The target is 2-dehydropantoate 2-reductase from Eubacteriales, possibly a single domain of the enzyme.

Target sequence: MKILVYGAGVLGCNLARNLLLAGKNVTLLARGNWAAEIRRNGLRIKDKFSLRTSVSRIPVVTELAPDAMYDVIFVVLRYTQLDSALDTLRANRTKNIVFVGNNVQAIPRT

The binder is an antibody Fv, starting from: VH: QVQLQQPGAELVKPGASVKVSCKASGYDFTREVIYWVKQRPGQGLEWIGRIFPKSGWTNYNQKFKGKATLTVDKSSSTAYMQLSSLTSEDSAVYYCAIGNRDVPRVLLYWGQGTSVTVSS VL: DIVMTQSQKFMSTSVGDRVSVTCKASQNIGNDLAWYQQKPGQSPKALIYSASNRLSGVPDRFTGSGSGTDFTLTISNVQSEDLAEYFCQQYYESPFTFGAGTKLELK

The two are predicted to dock like this:
């Protein structure tokens, strides 16, 4: 089962890390300098209760290619970012798209 | 019956450019990513890049950036690859290919190839 | 770039034999591997996708196996029409690189 986490904010990074710890095949979509940072240094998450930092190696992509195929895409974006991603998501052939949190209106898949 | 039609041969001079065509039929041209592959005798197959006709989105093998330019003409269902600043290392057979919806990155349908010969 | 290594450039076989063509990836590519057959003067033809799935019209004697970094195309009961060059290709990450090919010869 191939999973994409679309969005590398706090919620997206935590979801991706938790999926990795559960043994899932997960890729993280991140932009710009943050993508480069994750590729270089891994996905670093500080747990606020234990104050420990986890470091996870995760595949990172900077765009969702039209010929990419996942079993599930978790869209973890703020509502202000969603419009810019919709055309890309509609072009992709993945059938299972799940929108996560943040008062985002559910969007039917094509 | 998916078909990708390419010209059989192109003879060009060093330093010039050539534009290899790939005319598609038998499927929705805008919905399939088109891939380009180079083959020199004894060198095997080299992946050049891909183009999505609906949006014009492209992705290139770094080796071919600045050498190859991929475009489409949706009205004629034709993809193009332009090779610039030709040298003898560009002499090869060039293929266009597509997958399908189930296996989009696997090259299921191939053109017959265009033999590009760069000679002085 | 992910390097795909086919360690044997040539393999000799006889009709009716079993032959195995190997392909090794320079990193884990999961199952994102295809096998192609190419006869002289022809375009490549896809045989196998996802490492082990035969495409429609491909005879049962062609079997793909492996995952991660080590992959094998096995041809059981080799026929004269199987004399061709065989290429692996990864499609895990761009550029989607090919192996250098293995030519199967009848001897």
């Amino acid at each position: 089962m191939k999973i994409l986490v679309y969005g590398a904010g706090v919620l997206g990074c935590n979801l991706a890390r938790n999926l990795l710890l559960a043994g899932k095949n997960v890729t993280l979509l991140a932009r710009g300098n943050w993508a480069a940072e994750i590729r270089r240094n891994g996905l670093r998450i500080k747990d606020k209760f234990s104050l420990r930092t986890s470091v996870s190696r995760i595949p990172v992509v900077t765009e969702l290619a039209p010929d990419a195929m996942y079993d599930v895409i978790f869209v973890v974006l703020r509502y202000t970012q969603l419009d810019s991603a919709l055309d890309t998501l509609r072009a992709n052939r993945t059938k299972n798209i799940v929108f996560v949190g943040n008062n985002v209106q559910a969007i039917p898949r094509t | 019956q998916v078909q990708l039609q390419q010209p059989g041969a192109e003879l060009v001079k060093p330093g010039a450019s050539v534009k290899v065509s790939c005319k598609a039929s038998g499927y929705d041209f805008t919905r399939e990513v088109i891939y380009w592959v180079k083959q020199r005798p004894g060198q095997g197959l080299e992946w050049i890049g891909r183009i999505f006709p609906k949006s014009g989105w492209t992705n290139y093998n770094q080796k071919f950036k600045g050498k190859a330019t991929l475009t489409v003409d949706k009205s004629s269902s034709t993809a193009y690859m332009q090779l610039s600043s030709l040298t003898s290392e560009d002499s090869a057979v060039y293929y266009c290919a597509i997958g399908n919806r189930d296996v989009p990155r696997v090259l299921l349908y191939w053109g017959q190839g265009t033999s590009v010969t760069v000679s002085s | 770039d992910i390097v795909m290594t086919q360690s044997q450039k040539f393999m000799s076989t006889s009709v009716g034999d079993r032959v195995s063509v190997t392909c090794k990836a320079s990193q884990n590519i999961g199952n994102d591997l295809a096998w192609y057959q190419q006869k002289p003067g022809q375009s490549p033809k896809a045989l196998i996708y996802s490492a082990s799935n035969r495409l429609s019209g491909v005879p049962d004697r062609f079997t793909g196996s492996g995952s991660g970094t080590d992959f094998t195309l096995t041809i059981s009961n080799v026929q004269s029409e199987d004399l061709a060059e065989y290429f692996c290709q990864q499609y895990y990450e761009s550029p989607f690189t090919f192996g250098a090919g293995t030519k199967l010869e009848l001897k």

The site lies mainly on target loops, with the antibody initially meeting E63, A65 through M69, R93 and the strand residue K2. Antibody residues are marked HC (heavy chain) or LC (light chain) and numbered sequentially along each chain; unmarked residues belong to the target. All structures are computed, and every verdict on binding comes from a prediction about the interface, not a measurement. The starting antibody is our first lead.

## Design 1

We begin with HC R50Y + HC R105M. These arginines, in CDR-H2 and CDR-H3, both form salt bridges with D67, and HC R105 also hydrogen-bonds to its backbone and lies against A68. The design is expected to be a weaker binder than the current lead. In an altered pose, both replacements touch P66 and D67, the tyrosine hydrogen-bonding to D67 and the methionine reaching R93. Neutral side chains may compensate poorly for losing both bridges.

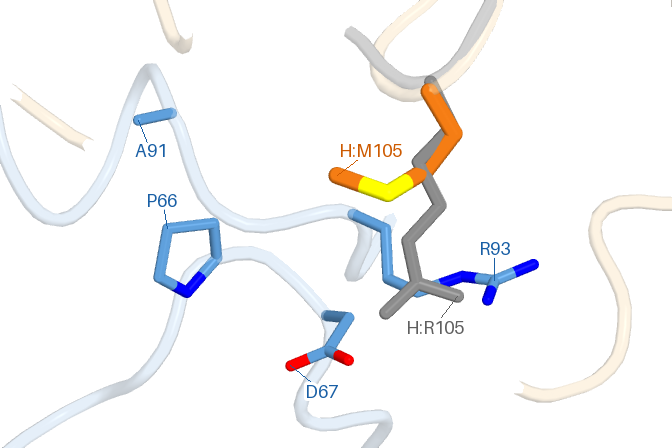
HC R105M near P66, D67 and R93, with the old side chain gray, the new one orange and target residues blue. The close-ups each come from a single predicted structure, whose polar contacts are dashed; the discussion ignores those that don't recur across predictions.

## Design 2

In HC V33A + LC Y92V, the CDR-H1 valine rests against D67, while the CDR-L3 tyrosine only grazes P59. The pair is computed to be strongly unfavorable. No reliable pose emerges. Both side chains shrink and could leave gaps, but we cannot separate their effects.

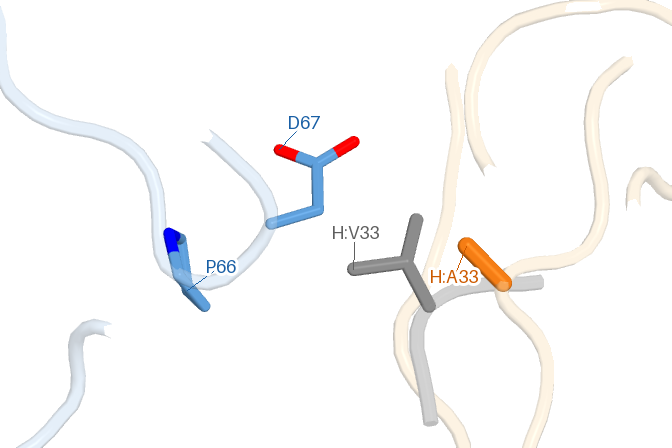
HC V33A beside P66 and D67.

## Design 3

HC Y35D + LC Y92T replaces a CDR-H1 hydrogen-bond partner of D67 and the same tyrosine near P59. It scores far below the current lead, and its placement is uncertain. An aspartate facing D67 could repel it, though the threonine may contribute too.

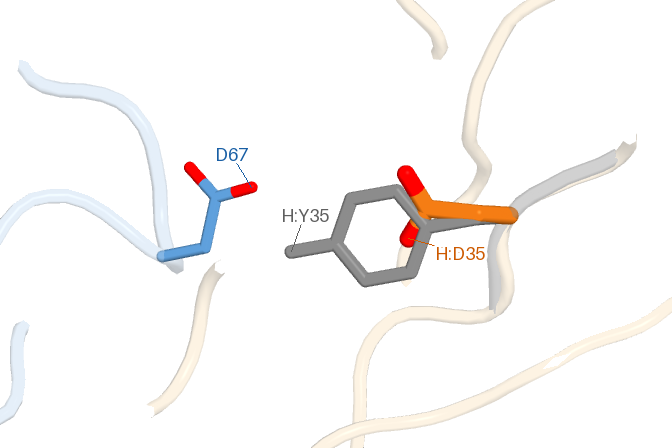
HC Y35D near D67, overlaid on the lead's pose.

## Design 4

Next, HC V33T + HC R105P changes the valine touching D67 and an arginine bridging to it. The combination is predicted to be harmful. Threonine keeps the contact, but proline merely brushes D67 and R93. HC P104 leaves D67, while HC V103 gains a backbone hydrogen bond to R93. Proline probably reshapes the loop, besides removing a charge.

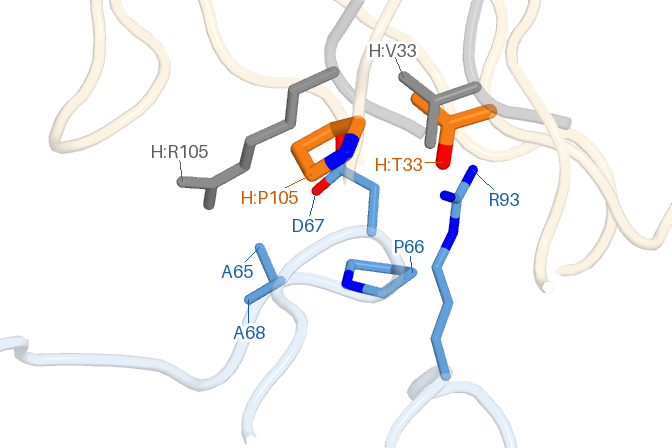
HC R105P + HC V33T with A65 through A68 and R93.

## Design 5

HC E32N + HC F52Y alters a CDR-H1 salt bridge to R93 and a CDR-H2 ring lying on P66. Together they are predicted to be harmless, with no real gain. Tyrosine stays on P66 and asparagine finds no stable partner, hinting that this bridge adds little.

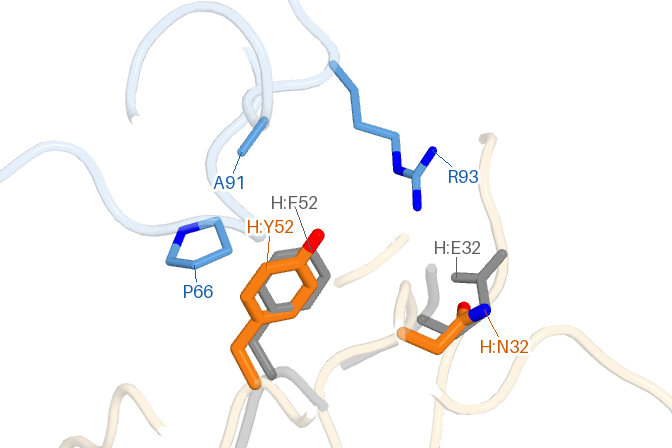
HC F52Y + HC E32N near P66, A91 and R93.

## Design 6

With HC R50K + HC R105T, we revisit both arginines that pair with D67. A much weaker binder is expected, and the model cannot settle on a pose. Lysine retains the charge but lacks arginine's broad hydrogen-bonding group, which may matter when the other arginine is also gone.

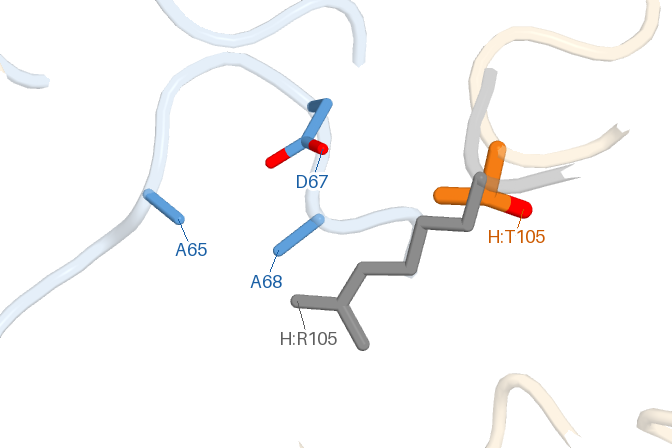
HC R105T with A65, D67 and A68.

## Design 7

HC R101L + HC R105T pairs that threonine with a mutation at a CDR-H3 arginine that skims M69 and R93. This design scores below the current lead. Leucine settles against R93, and threonine touches D67 without the former polar bonds. The drop is smaller than in design 6, suggesting that keeping HC R50 helps, although HC 101 also differs.

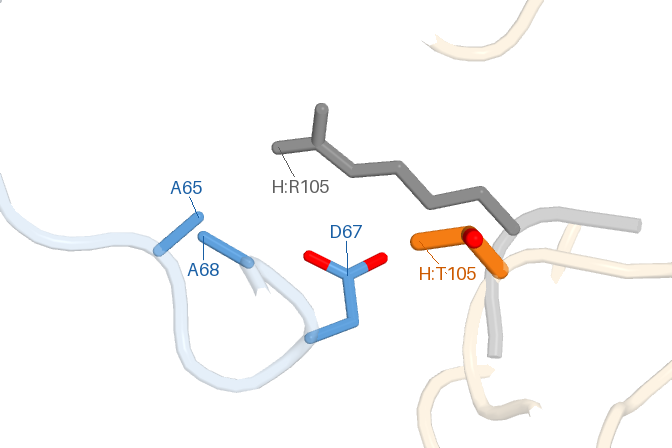
HC R105T beside A65, D67 and A68.

## Design 8

Consider HC R31E + HC R105Q, at a CDR-H1 residue with a backbone hydrogen bond to R93 and, again, the arginine on D67 and A68. The result scores about level with the current lead. The backbone bond survives, glutamine touches D67, and HC P104 and LC Y92 now pack against R93 and P59, respectively. The HC R105 salt bridge can therefore be spared here, perhaps because glutamine is long and polar, or because other changes compensate.

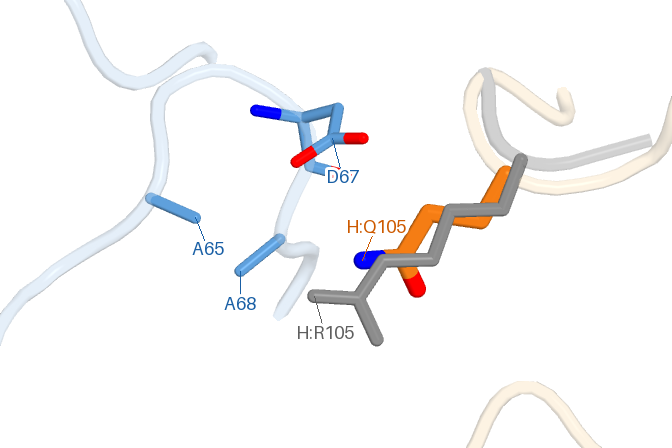
HC R105Q with A65, D67 and A68.

## Design 9

HC E32Q alone removes the charge that pairs with R93. It is computed to be neutral. Glutamine holds no lasting contact, supporting design 5's suggestion that this bridge is dispensable.

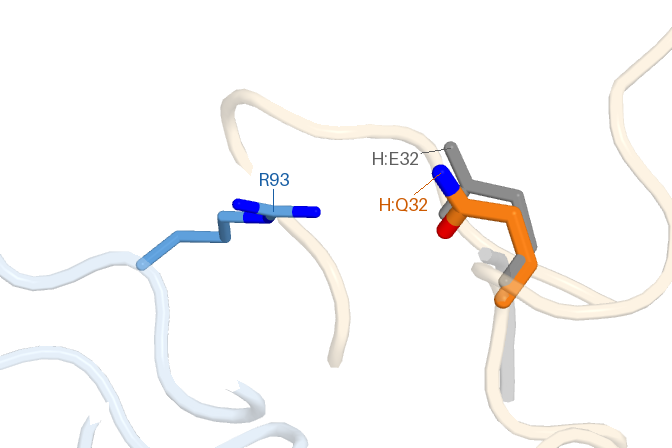
HC E32Q near R93.

## Design 10

HC R31F + LC D32Y changes the residue bonded through its backbone to R93 and a CDR-L1 aspartate paired with K2. The mutations are computed to be unfavorable. Phenylalanine has no consistent contact, tyrosine lies on M69, and HC P104 reaches R93. The added packing apparently fails to repay the lost polar bonds.

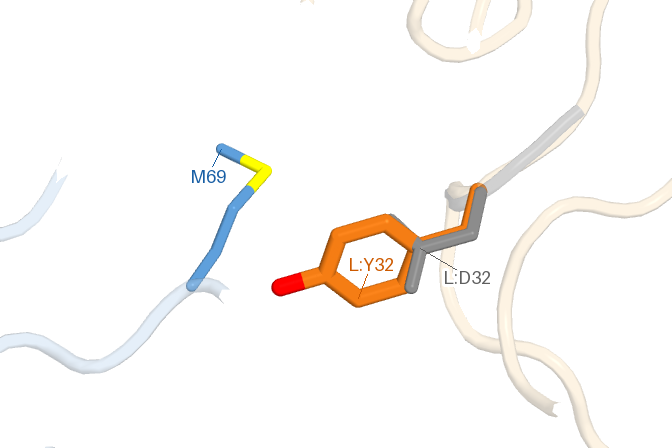
LC D32Y beside M69, with the old binder overlaid on the new pose.

## Design 11

HC W57F stands alone, at a CDR-H2 tryptophan that covers E63, A65 and P66 and hydrogen-bonds to E63. It is predicted to be very harmful, leaving no trustworthy pose. Phenylalanine is aromatic too, so the indole's larger surface or particular shape may be what counts.

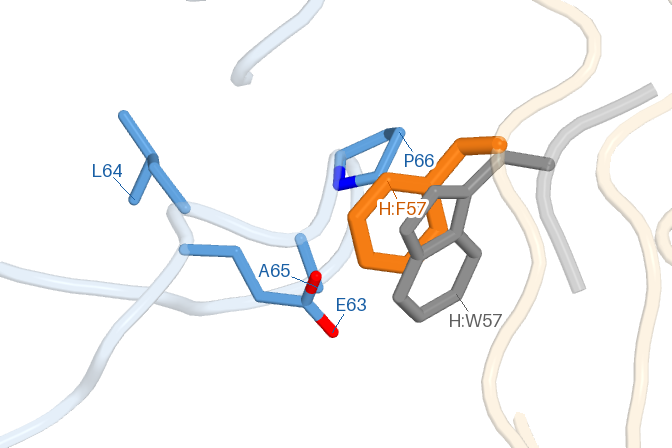
HC W57F beside E63 through P66.

## Design 12

In HC W57H + HC D102L, that tryptophan changes along with a CDR-H3 aspartate at the fringe of M69. The design falls far below the current lead, with no dependable pose. Histidine can donate a hydrogen bond but is small, which fits the surface argument, though the leucine's effect is unknown.

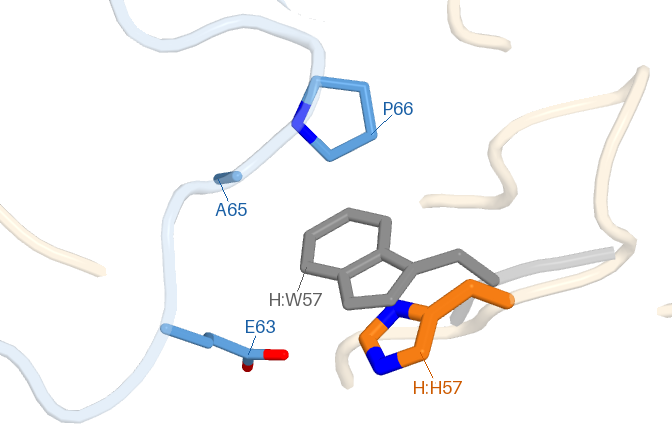
HC W57H near E63, A65 and P66, overlaid on the lead's pose.

## Design 13

HC R105G tests the arginine on D67 and A68 by itself. We expect a far weaker binder, and its docking is unresolved. Glycine removes all side-chain packing and may loosen CDR-H3, whereas the glutamine of design 8 still reaches D67.

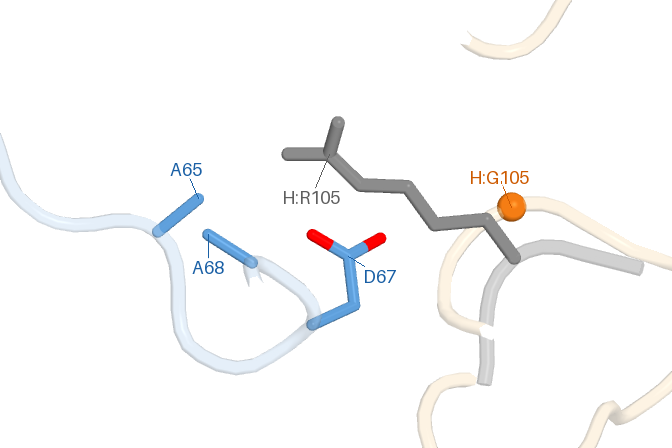
HC R105G near A65, D67 and A68, overlaid on the lead's pose.

## Design 14

LC Y92L is a single mutation at the tyrosine grazing P59. It scores above the current lead and replaces it. Leucine nestles against P59 and V61, probably fitting this nonpolar patch better than the ring. HC R50 gains a salt bridge to E63 as HC W57 lets go of it, HC P104 meets R93, and LC N28 hydrogen-bonds to the R57 backbone. The tryptophan's own bond to E63 thus seems inessential.

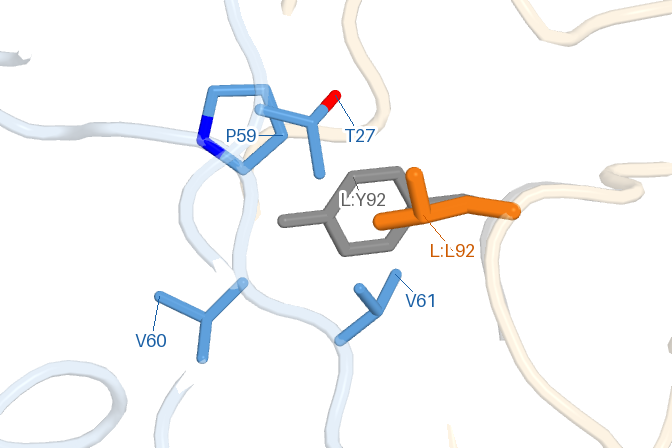
LC Y92L with T27, P59, V60 and V61, the old binder overlaid on the new pose.

## Design 15

On this background, HC R105E + LC I29V reverses a charge facing D67 and trims a CDR-L1 isoleucine that just reaches P59. The pair is computed to be highly unfavorable, and no convincing pose remains. Repulsion from D67 is plausible, but the valine is not tested separately.

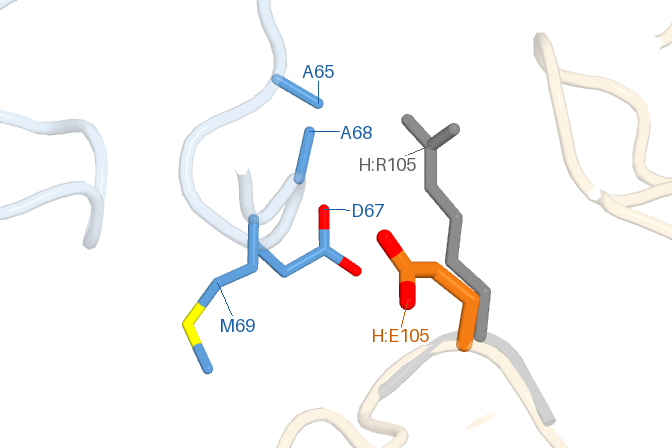
HC R105E near A65, D67, A68 and M69.

## Design 16

HC R31P + LC N28L changes the backbone partner of R93 and a CDR-L1 asparagine that bonds to the R57 backbone and touches I58 and P59. This design is expected to be a stronger binder and becomes the current lead. Proline preserves the backbone bond, while leucine trades its predecessor's hydrogen bond for packing along R57, I58 and P59. Better nonpolar coverage, a stiffer CDR-H1, or both could be responsible.

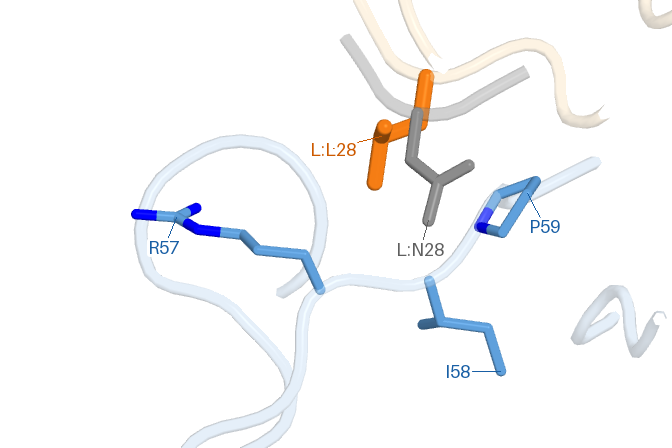
LC N28L beside R57, I58 and P59.

## Design 17

HC F52L + LC N31Y replaces the ring on P66 and a CDR-L1 asparagine in slight contact with N25. The pair is predicted to be helpful and is carried forward. Leucine still rests on P66, and tyrosine packs against N25. Its larger surface may supply the gain, though neither mutation is isolated.

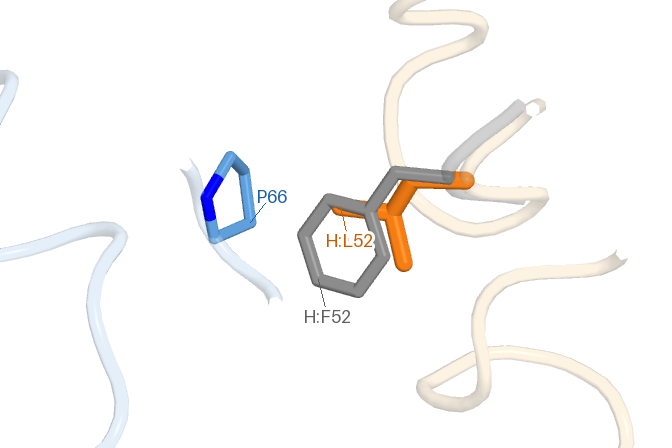
HC F52L beside P66.

## What the target wants

Design 17 is the best overall. It carries HC R31P + HC F52L + LC N28L + LC N31Y + LC Y92L and is expected to be a much stronger binder than the start, with a confidently modelled interface.

Final sequence: VH: QVQLQQPGAELVKPGASVKVSCKASGYDFTPEVIYWVKQRPGQGLEWIGRILPKSGWTNYNQKFKGKATLTVDKSSSTAYMQLSSLTSEDSAVYYCAIGNRDVPRVLLYWGQGTSVTVSS VL: DIVMTQSQKFMSTSVGDRVSVTCKASQLIGYDLAWYQQKPGQSPKALIYSASNRLSGVPDRFTGSGSGTDFTLTISNVQSEDLAEYFCQQYLESPFTFGAGTKLELK

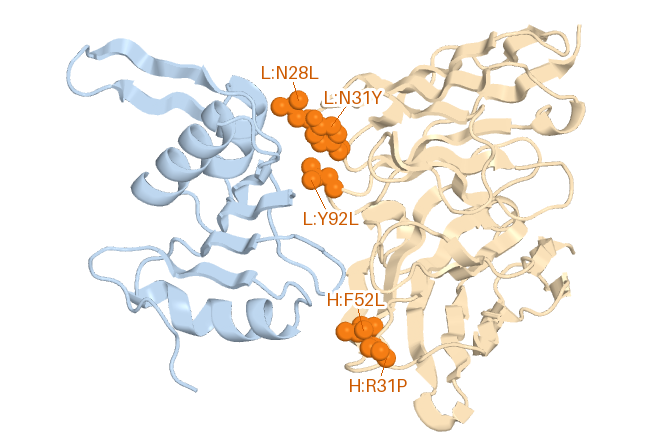
The final complex, with the target pale blue, the binder pale orange and mutated side chains as orange spheres.

The predictions favor keeping the heavy chain wrapped around D67: arginines at HC 50 and HC 105, a hydrogen-bonding tyrosine at HC 35 and a compact valine at HC 33. They favor tryptophan at HC 57 over A65 and P66, while HC 52 accepts a ring or leucine. Near R93, the HC 32 charge appears optional, and glutamate or proline at HC 31 preserves the backbone bond.

On the light chain, they favor leucine at LC 92 against P59 and V61 and, with less certain individual credit, leucine at LC 28 and tyrosine at LC 31. Polar contacts complete the final model: LC D32 with K2, LC Q27 with R39, and LC E93 with R39 and T62.

The predictions argue against smaller rings at HC 57, glycine at HC 105 and replacing both D67 arginines at once. Acidic side chains facing D67 also look risky, though they appear only in paired mutations.